A helical minibinder against a MerR family transcriptional regulator

The starting design is a 70-residue minibinder whose two helices lie against a mostly helical surface of a MerR family transcriptional regulator from Syntrophobacteraceae. All structures and outcomes here are computed rather than measured, and each reported effect rests on how favorable a predicted interface looks.

Target sequence: MIRLRRTSRLEAYLDVYDVAAETGVHPEFIRRLVRLGLLDPVEAREDERLLFEVSAVPLVRKIIRLRRDLGLNYAGIGVVLELMERIESLEAKIRELEGDLFE

Starting design: DRLERARLALRLARALLDEMERIAERRRRERERGDERERREERRREMRAAMIMIIILIELVKFMVNVISQ

Along binder helix 1, L3, A6, L10 and L17 cover a strip of the target that includes L97, I94 and M84, while M20, I23 and A24 gather around the target's L70. Binder R7, R14, E21 and R31 form salt bridges with the target's E98, E91, R65 and D69, respectively. Helix 2 presents a hydrophobic face, from I54 to I68, to a stretch of the target running from L72 to L97. Each variant is made from, and compared with, the parent sequence, meaning the best design up to that point.

Variant R27Q is predicted to lower affinity sharply. In the parent sequence, R27 of binder helix 1 lies against the target's D69 and donates a hydrogen bond to its backbone. With glutamine, the binder has no reliably modelled position on the target. Glutamine can also donate hydrogen bonds, but it is shorter and uncharged, so it may neither reach that backbone nor complement the acidic side chain. The arginine stays.

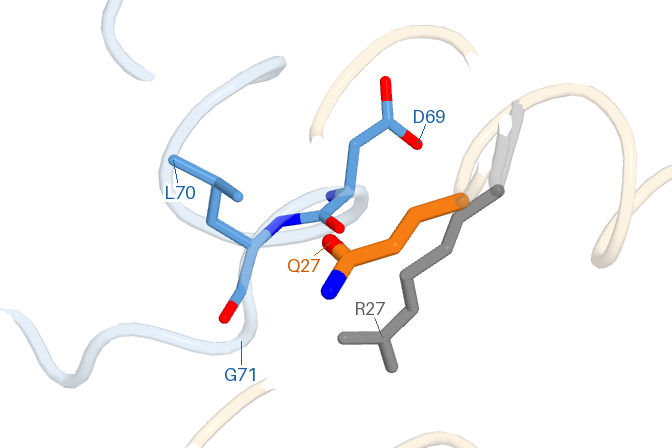
R27Q, overlaid on the parent's pose, near target D69, L70 and G71, with the old side chain in gray, the new one in orange and target residues in blue. Only one of the repeated predictions is pictured each time, with dashes for its possible hydrogen bonds; the text follows the consensus of the predictions, so the two can differ.

The predicted affinity conferred by I68L exceeds that of the parent sequence. Near the end of binder helix 2, isoleucine touches the target's K93, I94 and L97, whereas leucine rests against I94 alone. The contacts therefore do not explain the gain. Leucine is just as hydrophobic and is more comfortable in a helix, which may steady this end of the binder. I68L is carried forward.

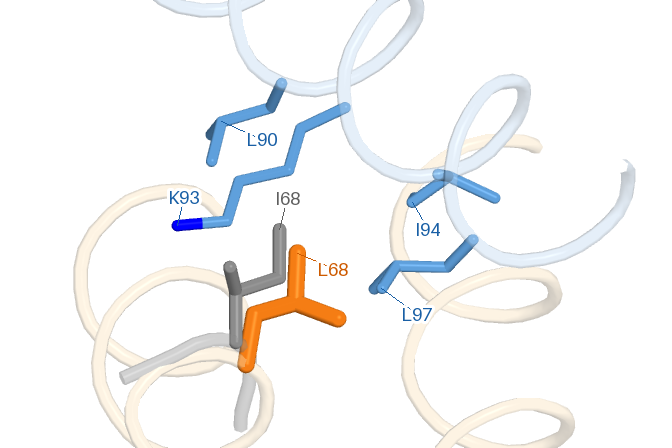
I68L beside target L90, K93, I94 and L97.

With R31N, the modelled affinity of the binder for the target falls steeply. Binder R31, far along helix 1, forms a salt bridge with the target's D69. Asparagine has neither the charge nor the length to reproduce it, and no dependable complex emerges. Taken with R27Q, this suggests that D69 and its surroundings need both arginines. The mutation is dropped.

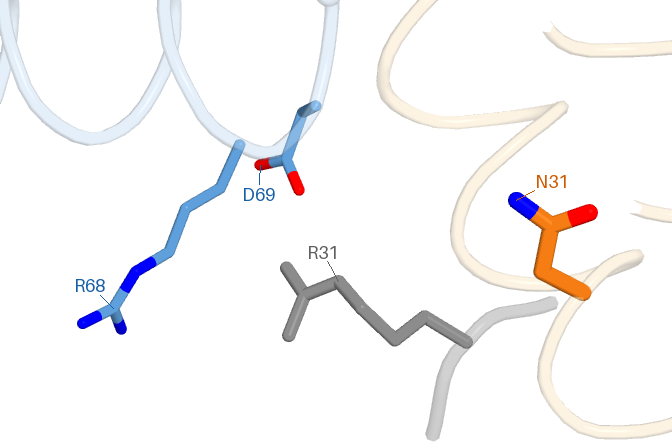
R31N, overlaid on the parent's pose, with target R68 and D69.

I23W is expected to make binding much weaker. The isoleucine on binder helix 1 sits against the target's L70, a close pairing of aliphatic side chains. Tryptophan is also hydrophobic, but its broad, rigid ring probably cannot fit the same space, and the variant's placement becomes uncertain. I23 is retained.

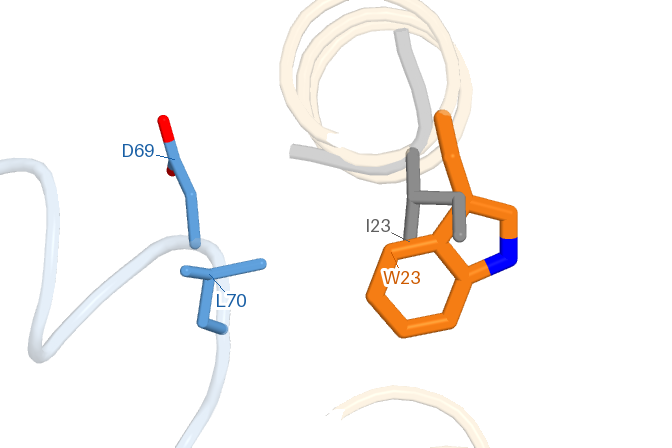
I23W next to target D69 and L70.

After L3I/A13E, the binder is predicted to show a large loss in affinity relative to the parent sequence. Both positions are on helix 1, where L3 meets the target's L97 and A13 only grazes the target's I87. The variant yields no trustworthy pose. Isoleucine moves the branch point toward the backbone, and glutamate puts a charge beside a hydrophobic residue. Either could be responsible, and neither is kept.

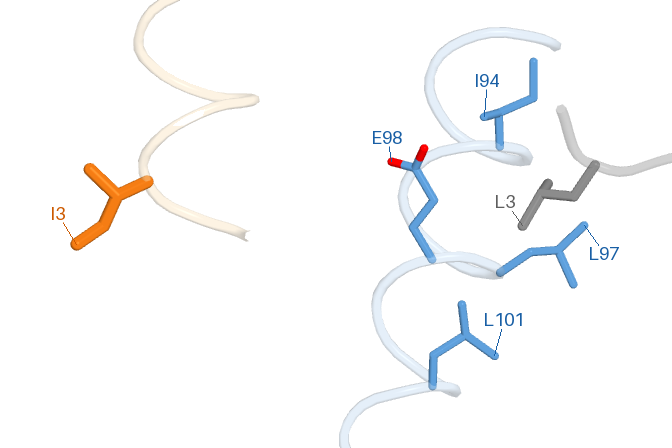
L3I from the L3I/A13E variant, overlaid on the parent's pose, with target I94, L97, E98 and L101.

Variant L3A/I54L is computed to be strongly affinity-lowering. Alanine removes most of the side chain that binder L3 lays on the target's L97. On helix 2, leucine reshapes the residue that fits against the target's L72 and V80. No convincing docked arrangement remains, and the blame cannot be divided between the mutations. The parent sequence is unchanged.

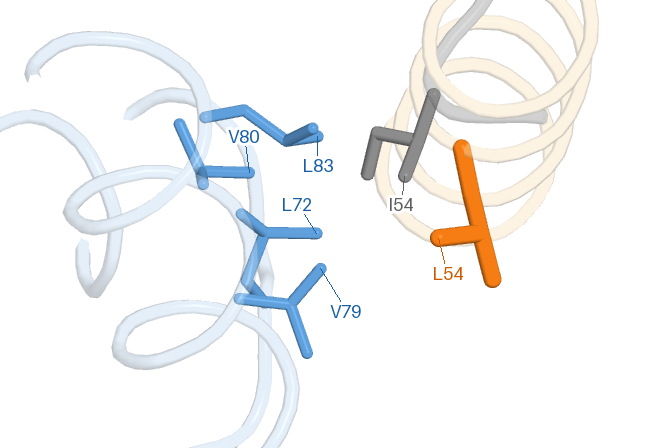
I54L from the L3A/I54L variant, overlaid on the parent's pose, with target L72, V79, V80 and L83.

The predicted affinity conferred by A24Y trails that of the parent sequence by a wide margin. The small alanine on binder helix 1 lies against the target's R65, close to D69 and L70. With tyrosine, the binder cannot be placed with confidence. A stiff aromatic ring has few ways to arrange itself and may force the helices apart here. The mutation is discarded.

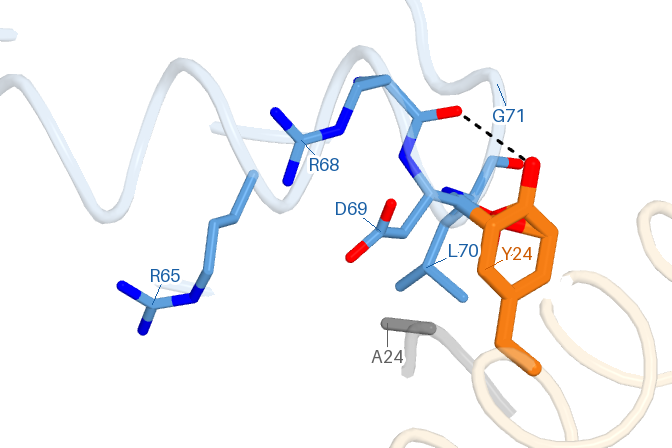
A24Y among target R65, R68, D69, L70 and G71.

With R43A/E46A, the predicted affinity of the binder for the target rises. Neither of these helix 2 residues has a persistent target contact in the parent sequence. Afterward, A43 still has none, and A46 just brushes the target's D69 and L70, which hardly accounts for the gain. Removing a glutamate near the acidic D69 may ease repulsion, and alanine favors helix, but neither mutation is tested alone. Both enter the parent sequence.

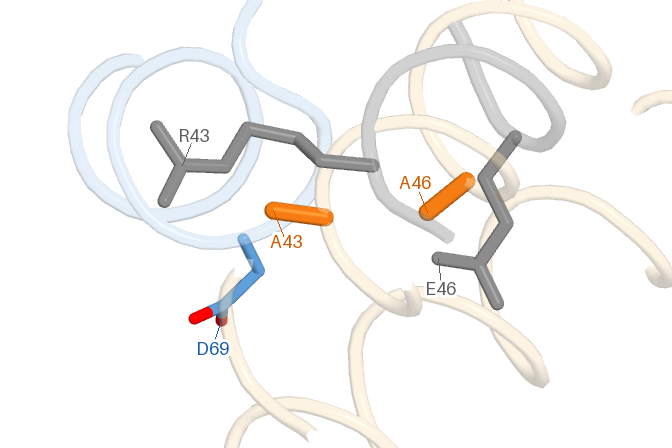
R43A and E46A with target D69.

L3T is predicted to make binding far weaker. In the current parent sequence, binder L3 reaches the target's L97, E98 and L101, while threonine touches only E98. Farther along the interface, binder R7 no longer packs against the target's E98, and binder M20 loses the target's V80. A short, polar side chain apparently cannot cover the target's leucines, and the loss may loosen helix 1 more widely. This fits the earlier variants that replace L3, although those carry second mutations. Leucine stays.

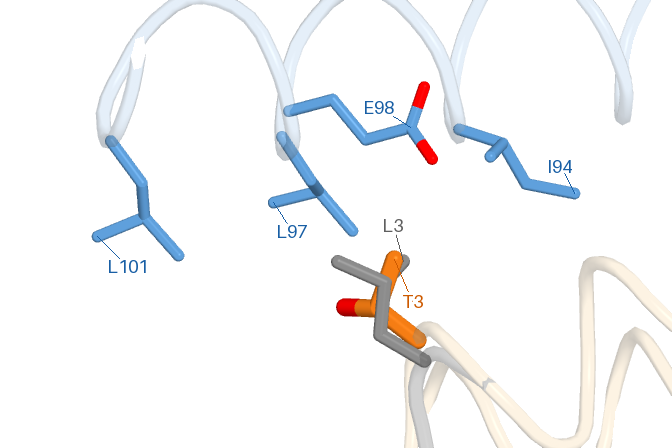
L3T facing target I94, L97, E98 and L101.

After E21D/I54L, the binder is expected to show a loss in affinity relative to the parent sequence. Binder E21 forms a salt bridge with the target's R65, which the shorter aspartate scarcely reaches. At binder position 54, leucine keeps the target's V80 but trades L72 for V79. Binder R7, L17 and M20 also lose packing against the target's E98, I87 and V80, respectively. Both mutations preserve chemical character, so geometry is the likely problem, though their separate effects are unknown. Neither is adopted.

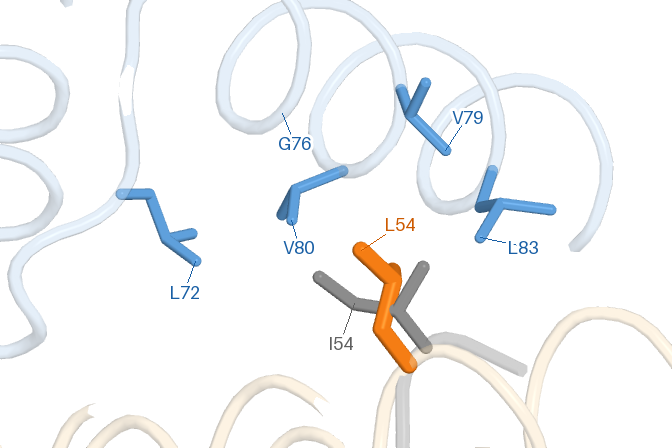
I54L from the E21D/I54L variant, with target L72, G76, V79, V80 and L83.

Variant I54F is predicted to cut affinity severely. Binder I54 nestles against the target's L72 and V80, and phenylalanine leaves the complex without a reliable pose. Together with the two variants containing I54L, this suggests a site that selects for the compact, branched shape of isoleucine, where hydrophobicity alone is insufficient. I54 is kept.

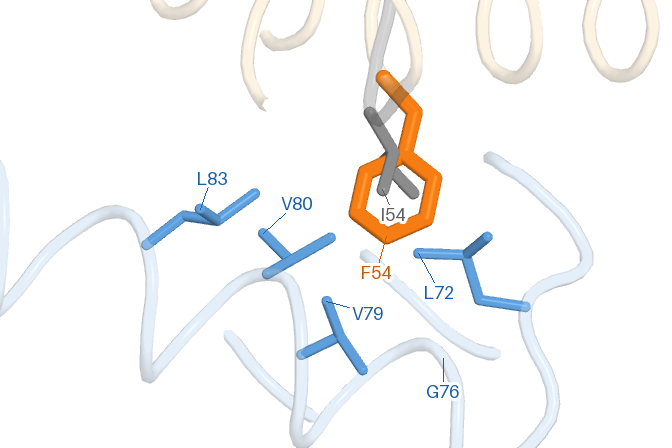
I54F with target L72, G76, V79, V80 and L83.

The modelled affinity conferred by E21P/L57K falls far short of that of the parent sequence. Proline removes binder E21's salt bridge to the target's R65 and interrupts the backbone hydrogen bonding of helix 1. On helix 2, lysine replaces a leucine that lies against the target's L83, bringing charge to a nonpolar contact. Either could explain why no credible complex is found, and both are set aside.

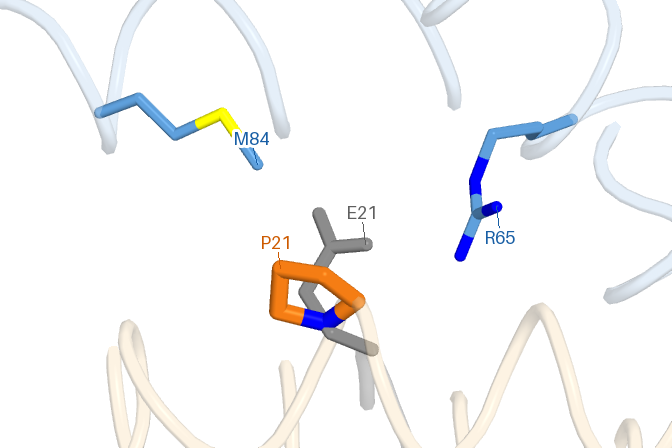
E21P from the E21P/L57K variant, overlaid on the parent's pose, with target R65 and M84.

With I58P, the computed affinity of the binder for the target drops greatly. Binder I58 presses on the target's L83 from within the hydrophobic face of helix 2, and the proline variant has no well-defined pose. Proline probably distorts the helix as well as removing that packing, so the result says little about which other side chains would fit. The isoleucine remains.

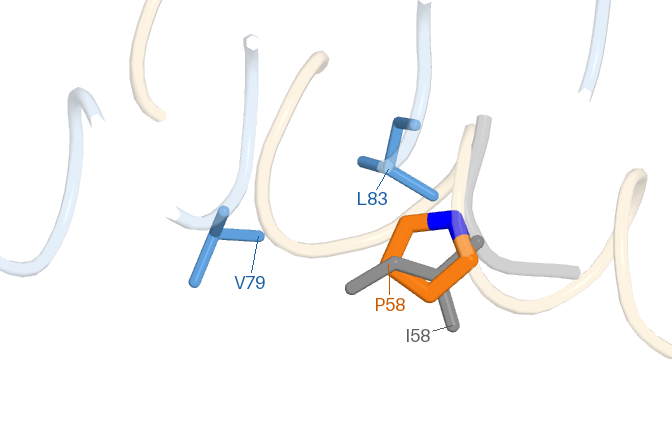
I58P opposite target V79 and L83.

R14Y makes predicted binding essentially no different. On binder helix 1, R14 lies along the target's I87 and forms a salt bridge with its E91. Tyrosine packs against both and hydrogen bonds to E91, apparently a fair exchange, although binder R7 and M20 lose packing against the target's E98 and V80. The position seems to accept either a charged or a neutral donor with some nonpolar surface. With no clear gain, R14 stays.

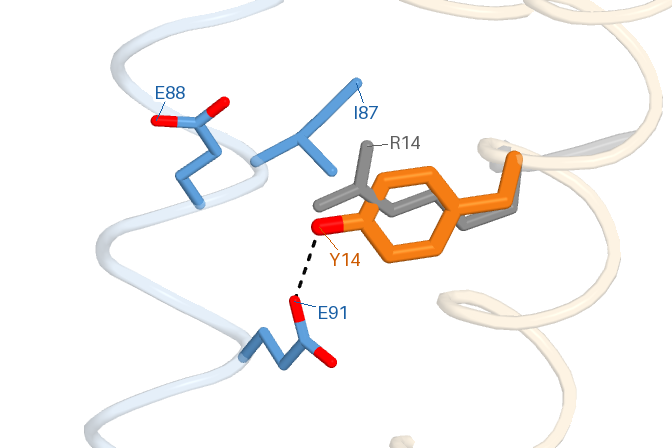
R14Y near target I87, E88 and E91.

After A24M, the binder is predicted to show a gain in affinity over the parent sequence. In this parent, binder A24 packs only against the target's L70. Methionine extends across the target's R65, L66, D69 and L70, while binder M20 gives up its own contact with L70. The contrast with A24Y suggests that there is room here for a longer side chain, provided it is slender and flexible enough to follow the surface. A24M is carried forward.

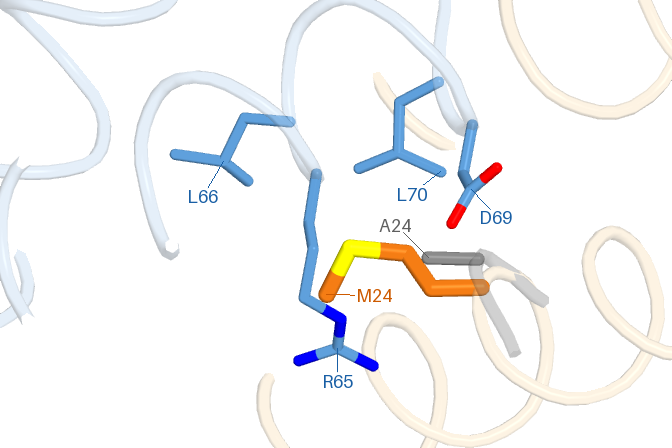
A24M among target R65, L66, D69 and L70.

Variant L17E is expected to lower affinity drastically. Binder L17, midway along helix 1, covers the target's M84 and I87. Glutamate would have to bury a charge against these nonpolar side chains, a likely reason why the variant settles into no dependable pose. The leucine is retained.

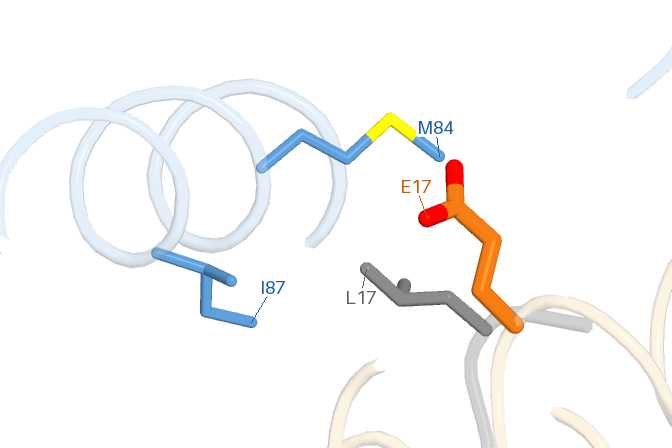
L17E, overlaid on the parent's pose, with target M84 and I87.

The predicted affinity conferred by D1S roughly equals that of the parent sequence. This residue lies in the loop at the binder's N-terminus, and neither aspartate nor serine makes a lasting contact with the target. Removing its charge appears to matter little, and the mutation is not taken up.

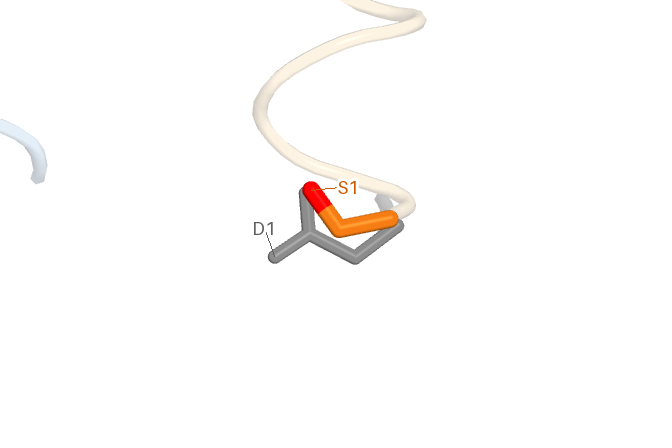
D1S, with no target residue close enough to be drawn.

The best design overall is A24M/R43A/E46A/I68L. Its interface is modelled with confidence, and it is predicted to bind far better than the starting design.

Final design: DRLERARLALRLARALLDEMERIMERRRRERERGDERERREEARRAMRAAMIMIIILIELVKFMVNVLSQ

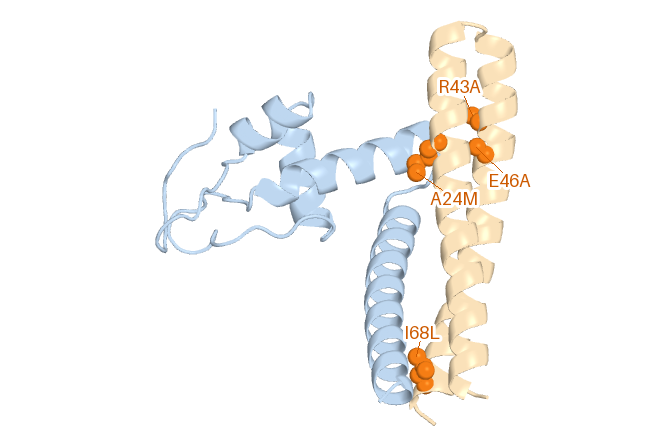
The final complex, with the target in pale blue, the binder in pale orange and the side chains that differ from the start as orange spheres.

Against this target, the predictions favor a long, closely fitted aliphatic surface. On the binder, that means L3 against the target's L97, L17 against M84 and I87, I23 against L70, and I54 against L72 and V80. A flexible methionine at binder position 24 fills out the contact around the target's R65 to L70. Helix 2 is best left intact through I58, which meets the target's L83, with leucine at position 68 against the target's I94 and alanines at 43 and 46, which are supported only as a pair.

Among polar contacts, the predictions favor binder arginines at 27 and 31 for the target's D69, and arginine or tyrosine at 14 for its E91. Glutamate at binder position 21 suits the target's R65, though that evidence comes from double mutants. The changes to avoid are aromatic rings at binder positions 23, 24 and 54, polar or charged residues at 3 and 17, shorter neutral replacements for the arginines facing D69, and proline within either helix.